# Substitutions in a minibinder against tRNA pseudouridine synthase B

The target was tRNA pseudouridine synthase B from Eubacteriales, or possibly one domain of it.

Target sequence: MNGILNVLKPAGMTSHDVVNFIRRLTGQKKAGHTGTLDPGAAGVLPVCLGKATRIIEYLYDNKSYRAEATLGISTTTQDAFGKVIHRSSWDNIDLTYIQGCLSSFTGKIEQIPPMTSAIKHQGKKLYELARAGIDVEREPRTVYIDKIKIVHYYPGKINCPPRIIFDVGCSAGTYIRTLCNDLGEKLGCGAFMSYLLRTRAGVFSINETLTLEELVELKDNGRLESVLVSMSSALSHLPVAVVQNSDIKLVSCGNRLRLPVNSFNCKPTADLRVRIESNAGLLAIGAISVPTDSPEHYLLQPVKVLV

Starting 68-residue minibinder: MTDEEFEEEAKRLARKAENAKTKEEQVKAQQKLLKLKIEMQDRFDIDIDFDFDKSFRIKKITLKIEKY

Predicted structure:
């Protein structure tokens, strides 16, 4: 099978556990997810099967989440699984103040990635170093927050810190744990992420997710292929280059083509990728350039052949 | 499903996940609860908070449900 399963990852499984489940279910070793969710998080986890594992880097990769921040406590992991670093009062913290502080994170911001992340430092993942007791200086990373909306506010009580539930849309590589921690620092009381649900990963919505039990039922009924998202559909954010049936062999062999500009629905840019399609469907992903001798043609170089 | 039927079913699934004897039963009940939350998200604000042990077994589920 070639395509993508829109899987609902349960909290308490790793992203790798879900991929292994899908490998056992399908009997296919070629499987991978499109972006890690922390073990304690739930939500959308797209799992690529077969040739779809080769297109992961071309997928639209913005995310949406519903998260909970617990205020007045900070932790080593910036979530509920770490050790408490600090506790503070929240006497002057109210919804208006929270809203004001949270809105300051909209747009282009920098984050220092947590030590408990999959980012590499000199060939090793940060979480591996953290487990060994090694703490390294991390460079800030630019991320983009396109929207934050508070869904609900639970005021604090004696022995019960305040909490907020919020929705956030963001660029790939954004750490919601760090967003919660940085909000707590801006408020002056500390915070950690106590809950996370990924509601969207790129084009994949939580409303269309399948549970592990539903996947088993679909497999047992011979209908698992019917729920695969096609590679073409998953790449719908990419422009298209249309080739003739006579060109299919050239594309499948990785040969450069020279095509009229009207075969494309885009103009070349340095990093642009396109879907190469025929009447038979998706053939490859390609790069386009302008030849030196004609403004009325583009050069099409297949870069990932899928047939 | 009425508002009362939804709230009763959400609480039932949360208790089933908390009391599950196997991780497989826990995952099944958890995912049904998440799906119910997704289905009802236009009518209810639903907060599901999972408290896990180090083995990722559920110790407690805090479920808060408010109608919009």
């Amino acid at each position: 099978m070639n395509g993508i399963l829109n899987v609902l990852k349960p909290a308490g499984m790793t992203s790798h556990d879900v991929v292994n489940f899908i490998r056992r279910l399908t009997g296919q070793k070629k499987a991978g997810h499109t972006g890690t969710l922390d073990p304690g998080a739930a939500g959308v986890l797209p799992v690529c099967l077969g040739k779809a594992t080769r297109i992961i880097e071309y997928l639209y990769d913005n995310k949406s989440y519903r998260a909970e921040a617990t205020l007045g406590i900070s932790t080593t992991t910036q979530d509920a699984f770490g050790k408490v670093i600090h506790r503070s009062s929240w006497d002057n913290i109210d919804l208006t103040y929270i809203q004001g502080c949270l809105s300051s994170f909209t747009g282009k911001i920098e984050q220092i990635p947590p030590m408990t992340s999959a980012i590499k430092h000199q060939g090793k993942k940060l979480y591996e170093l953290a487990r060994a007791g090694i703490d390294v200086e991390r460079e800030p990373r630019t991320v983009y927050i396109d929207k934050i909306k508070i869904v609900h506010y639970y005021p604090g009580k004696i022995n019960c810190p305040p909490r907020i539930i919020f929705d956030v849309g963001c660029s790939a590589g954004t750490y919601i744990r760090t967003l919660c921690n940085d909000l707590g620092e801006k408020l002056g009381c500390g915070a950690f992420m106590s809950y996370l649900l990924r509601t969207r990963a790129g084009v994949f919505s939580i409303n269309e997710t399948l549970t592990l039990e539903e996947l088993v039922e679909l497999k047992d009924n011979g209908r698992l292929e019917s729920v695969l998202v096609s590679m073409s559909s998953a790449l719908s954010h990419l422009p298209v280059a249309v080739v003739q049936n006579s060109d299919i062999k050239l594309v499948s062999c990785g040969n450069r083509l020279r095509l009229p500009v009207n075969s494309f629905n885009c103009k070349p840019t340095a990093d642009l990728r396109v879907r190469i399609e025929s009447n038979a469907g998706l053939l490859a992903i390609g790069a386009i350039s302008v030849p030196t001798d004609s403004p009325e043609h583009y050069l099409l170089q297949p870069v990932k052949v899928l047939v | 499903m009425t508002d009362e039927e939804f709230e009763e079913e959400a609480k039932r699934l949360a208790r089933k996940a908390e009391n599950a004897k196997t991780k497989e039963e826990q995952v099944k009940a958890q995912q049904k609860l998440l799906k119910l939350k997704i289905e009802m998200q236009d009518r209810f604000d639903i907060d599901i908070d999972f408290d896990f042990d180090k083995s990722f077994r559920i110790k407690k589920i805090t479920l808060k449900i408010e109608k919009y």

The site included the target's Leu8 to Met13 and Ile206 to Glu214 stretches, which met the binder's second helix. Target strands carrying Glu68, His152, Tyr154, Arg163, Ile165 and Tyr195 faced the binder's strands. All structures and binding effects described here were computed, not measured in a laboratory.

Each variant was made from the template, meaning the best design so far. Substituted residues always belong to the binder.

## 1. Gln31 to Ser, Gln41 to Asp, Tyr68 to Phe

These substitutions were predicted to be a wash. Gln31 had hydrogen-bonded to the target backbone at Leu8 and Leu212, whereas the shorter serine only rested against target Thr211. Position 41 exchanged a hydrogen bond to target Asn207 for a salt bridge to target Arg66, and the new phenylalanine met target His152. Gains may have offset losses. The starting design remained the template.

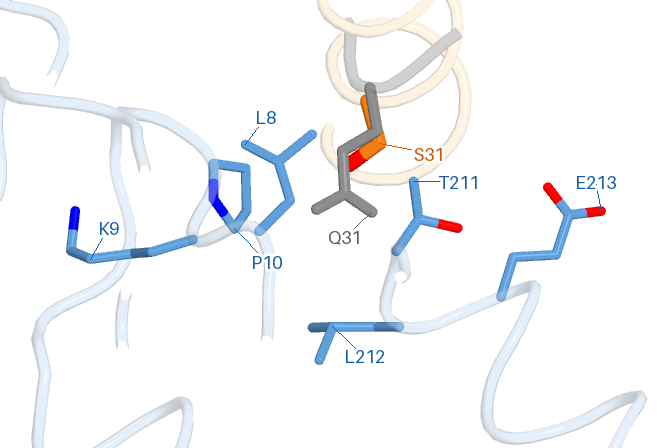
Gln31 to Ser, with the old side chain gray, the new one orange, and target residues including Leu8, Thr211 and Leu212 blue. Throughout, dashed lines are the polar contacts of just the one model drawn; the text counts only contacts that most of the models share.

## 2. Lys35 to Thr, Glu66 to Gln

This variant was predicted to bind far less tightly than the template. Lys35 had lain against target Leu8 and Thr211 and hydrogen-bonded to the backbone of Thr209, while binder Glu66 had bonded to target His152. Threonine probably lacked lysine's reach, but the complex could not be modelled reliably, and neither substitution was tested alone.

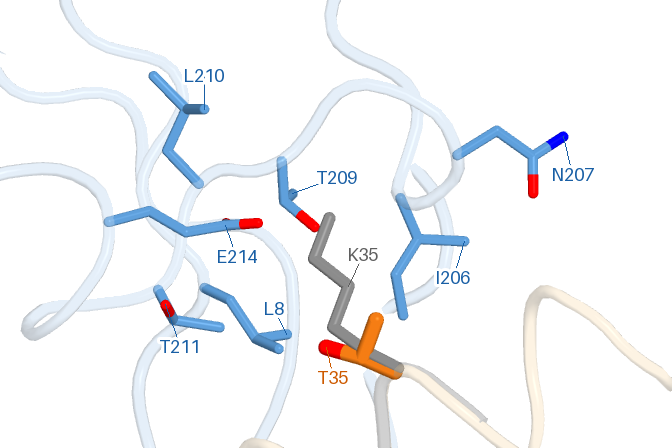
Lys35 to Thr, overlaid on the template's pose near target Leu8, Thr209 and Thr211.

## 3. Asp49 to Tyr, Tyr68 to Phe

Predicted binding strength was higher than for the template. Asp49 had only grazed target Ser194. Tyrosine reached farther, lying against target Glu68 and hydrogen-bonding to it and Arg163. The binder's Phe68 made no lasting contact, so position 49 was the likelier, though unproven, source of the gain. Both substitutions were carried forward.

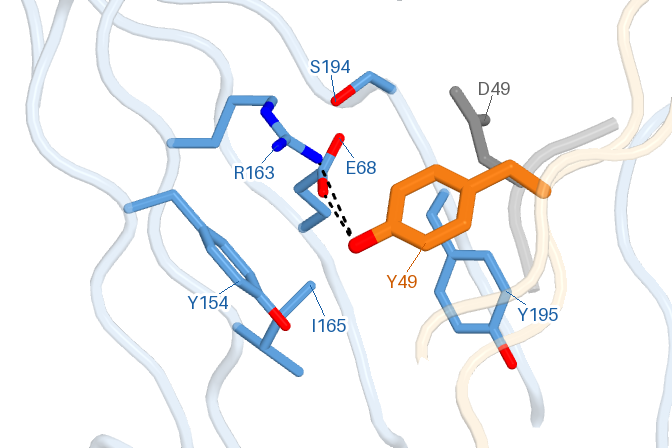
Asp49 to Tyr beside target Glu68, Arg163 and Ser194.

## 4. Lys28 to Tyr, Lys37 to Leu, Glu39 to Lys

With these substitutions, the modelled complex seemed more tightly bound. Lys28 had touched target Glu213, and the broader tyrosine ring covered Leu212 as well. Leu37 made no stable contact but removed a positive charge near target Arg66. Position 39 had no steady partner before or after. Added packing and reduced repulsion could both have helped, and all three substitutions entered the template.

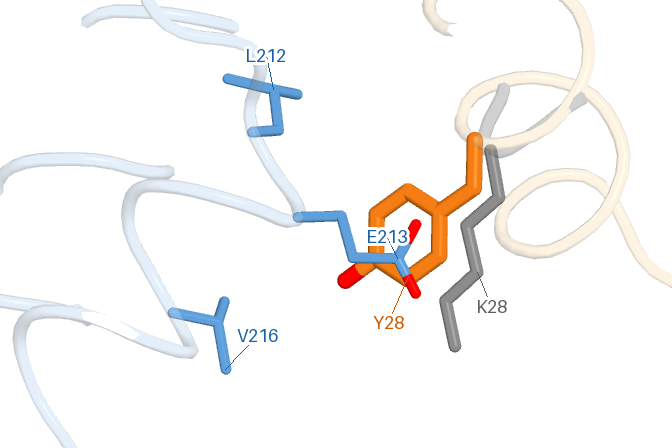
Lys28 to Tyr beside target Leu212, Glu213 and Val216.

## 5. Tyr28 to Ala, Lys35 to Glu, Tyr49 to Glu

Relative to the template, this set was predicted to be highly detrimental to binding. It removed the rings that had touched target Leu212, Glu213 and Ser194, and reversed the charge of the side chain bonded to target Thr209. No trustworthy bound structure emerged, so the damage could not be apportioned.

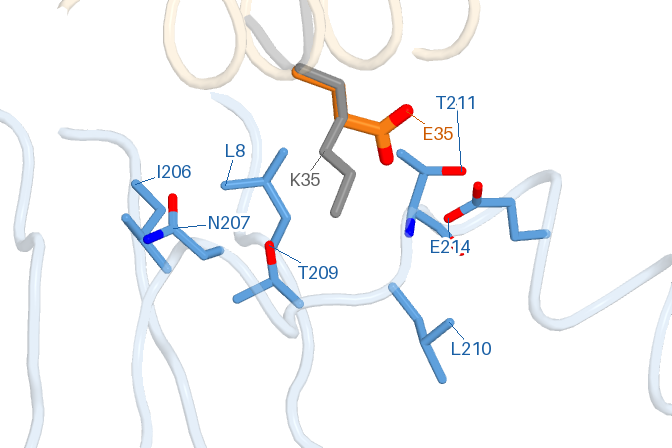
Lys35 to Glu, overlaid on the template's pose near target Leu8, Thr209 and Glu214.

## 6. Gln31 to Tyr, Lys64 to Asp

This pair was computed to be a large setback. Gln31 had nestled among target Pro10, Thr211 and Leu212, where a bulky ring may not have fitted. Replacing Lys64 might have been expected to ease repulsion from target Arg163. The binder's placement was too uncertain to check either idea.

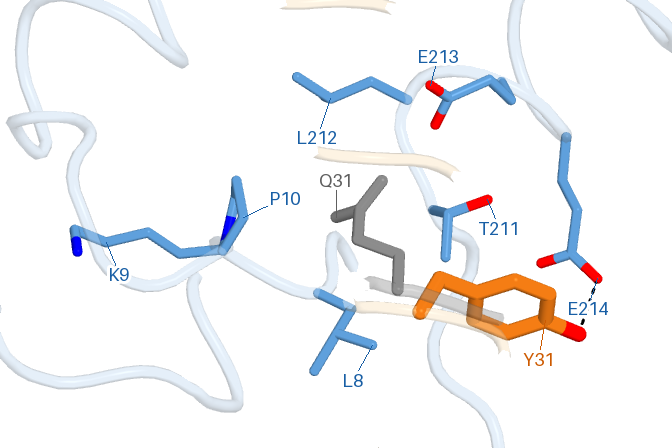
Gln31 to Tyr among target Leu8, Pro10, Thr211 and Leu212.

## 7. Gln31 to Glu, Gln41 to Asn

This variant was predicted to bind much less tightly than the template. Glu31 still hydrogen-bonded to the target backbone, at Leu212 and Glu213, but lost the bond to Leu8 and put a negative charge beside Glu213. Glutamate resembles glutamine in shape, yet its charged side chain cannot donate a hydrogen bond. Position 41 only brushed target Arg66 in either form, making Glu31 the likelier cause.

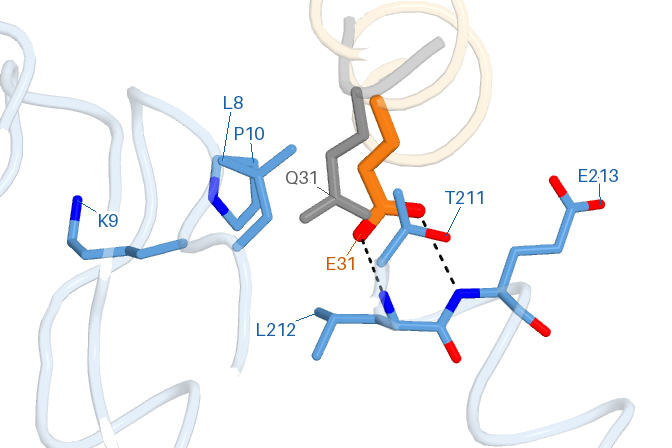
Gln31 to Glu near target Leu8, Leu212 and Glu213.

## 8. Asp47 to Val

Computed binding strength was higher than for the template. Asp47 had touched target Tyr154 and formed a salt bridge with Arg163, but it also sat near the target's negative Glu68. Valine instead packed against target Glu68, Ile165 and Tyr195, while binder Asp45 gained a hydrogen bond to target Tyr154. Nonpolar packing and relief of repulsion apparently outweighed the lost salt bridge. Val47 was carried forward.

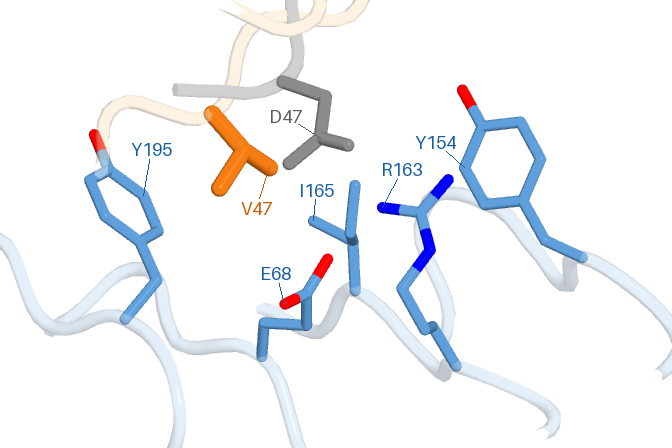
Asp47 to Val among target Glu68, Arg163, Ile165 and Tyr195.

## 9. Ile48 to Thr

With this substitution, the modelled complex seemed about as tightly bound. Isoleucine had leaned on target Tyr195, which the smaller threonine scarcely reached, and binder Asp45 picked up a hydrogen bond to target His152. Either the lost packing mattered little or the new bond compensated. The template kept Ile48.

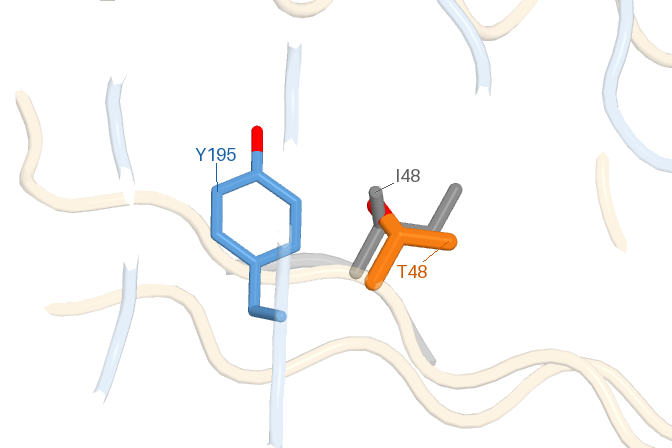
Ile48 to Thr beside target Tyr195.

## 10. Tyr49 to Lys

Relative to the template, this substitution was predicted to be detrimental to binding. Tyrosine had hydrogen-bonded to target Glu68 and lain against both it and Ser194. Lysine offered a salt bridge to Glu68 without that packing. The ring's broad surface thus appeared more useful here than a complementary charge, although contacts elsewhere also shifted.

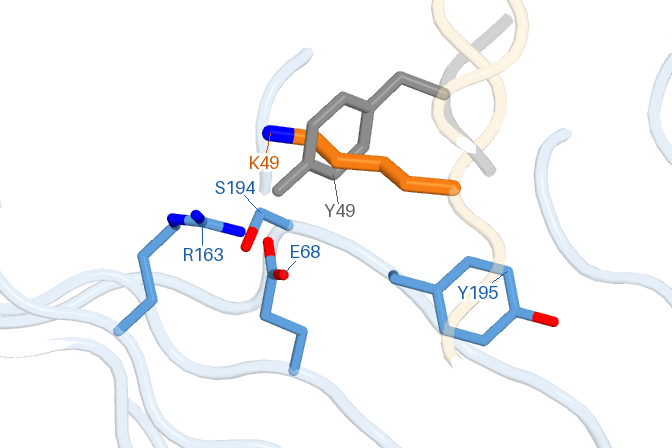
Tyr49 to Lys near target Glu68, Arg163 and Ser194.

## 11. Lys35 to Asn

This substitution was predicted to be a major setback. Asparagine lost the hydrogen bonding to target Thr209 and only skimmed Leu8, Thr211 and Glu214. The neighboring binder residue Leu34 also lost contact with target Leu8 and Ala42. Because this change came alone, it singled out Lys35, whose long chain probably served both to pack and to deliver its amine to Thr209.

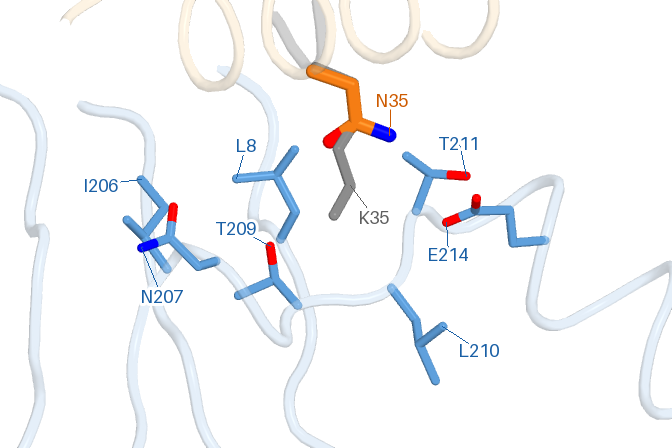
Lys35 to Asn near target Leu8, Thr209, Thr211 and Glu214.

## 12. Tyr28 to Lys, Val47 to Leu, Glu66 to Arg

This variant was predicted to bind less tightly than the template. Position 28 lost its contact with target Leu212. Leu47 kept target Ile165 but traded Glu68 and Tyr195 for Tyr154, and binder position 66 left target Tyr154 to hydrogen-bond with His152. Poorer packing was a plausible explanation, but no single substitution could be blamed.

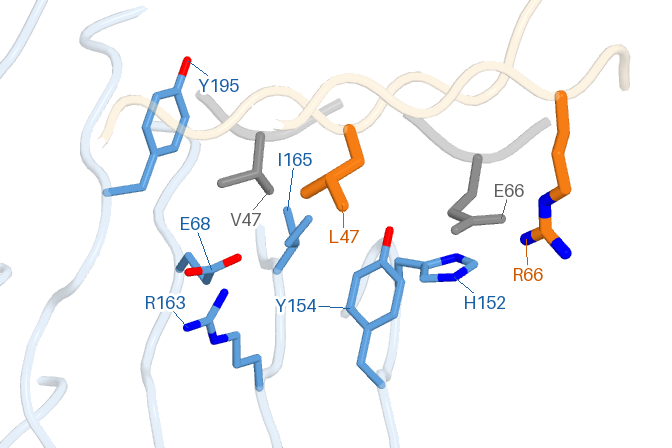
Val47 to Leu and Glu66 to Arg near target His152, Tyr154, Ile165 and Tyr195.

## 13. Val47 to Trp, Ile48 to Gln, Tyr49 to Asp

Predicted binding strength was far lower than for the template. Tryptophan touched target Arg66, Tyr154 and Ile165 but gave up valine's contacts with Glu68 and Tyr195. Gln48 stayed against target Tyr195. Asp49 formed a salt bridge with target Arg163 while approaching the like-charged Glu68. Repulsion, the missing tyrosine ring and tryptophan's bulk may all have contributed.

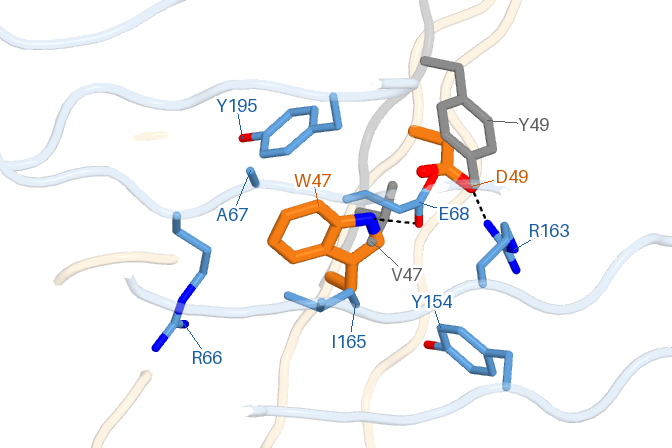
Val47 to Trp and Tyr49 to Asp among target Arg66, Glu68, Tyr154, Arg163 and Ile165.

## 14. Lys23 to Tyr, Phe52 to Leu

With this pair, the modelled complex seemed more loosely bound. Lys23 had hardly reached target Gly12, and tyrosine gained contact with Met13. Phe52, however, had spanned target Ala11, Gly12 and Phe81, of which leucine kept only Phe81. Binder Val47 also slipped off target Glu68 and Tyr195. These losses presumably outweighed the gains.

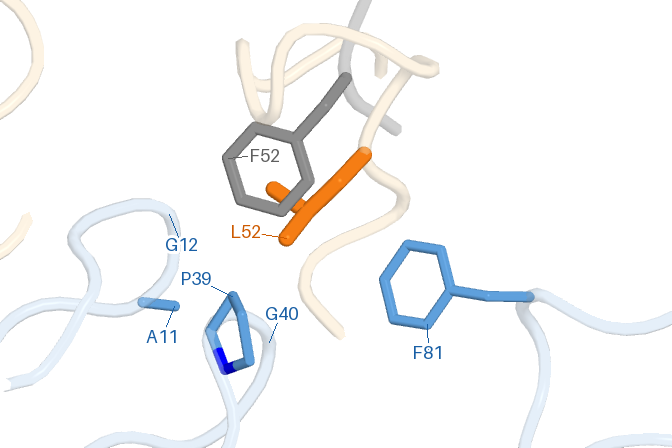
Phe52 to Leu near target Ala11, Gly12 and Phe81.

## What the target wants from a binder

Variant 8 was the best design, with predicted binding far better than at the start. It carried Lys28 to Tyr, Lys37 to Leu, Glu39 to Lys, Asp47 to Val, Asp49 to Tyr and Tyr68 to Phe.

Final sequence: MTDEEFEEEAKRLARKAENAKTKEEQVYAQQKLLKLLIKMQDRFDIVIYFDFDKSFRIKKITLKIEKF

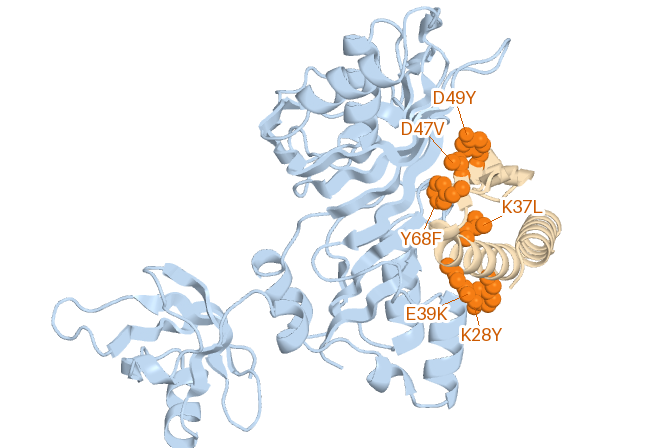
The final complex, with the target pale blue, the binder pale orange, and side chains that differ from the start as orange spheres.

On the binder's second helix, the predictions favored the long, positive Lys35, lying across target Leu8 and Thr211 and bonding to Thr209. Position 31 appeared to suit a neutral polar side chain of modest size: glutamine bonded to the target backbone, and serine was tolerated alongside other changes. Binder Val27, Gln30, Lys32, Leu34 and Ile38 completed this face but were never varied.

On the binder's first strand, the predictions favored compact, nonpolar Val47 and aromatic, hydrogen-bonding Tyr49. Rings at binder positions 28 and 52 also looked useful, though that evidence came only from combined substitutions.

The predictions argued against shortening Lys35 and, less directly, against an acid or a large ring at position 31 or extra bulk at 47. They also disfavored the charges tried at 47 and 49. With the target's Glu68 and Arg163 close together, a charge that attracts one risks repelling the other, and uncharged side chains that packed well fared better in the models.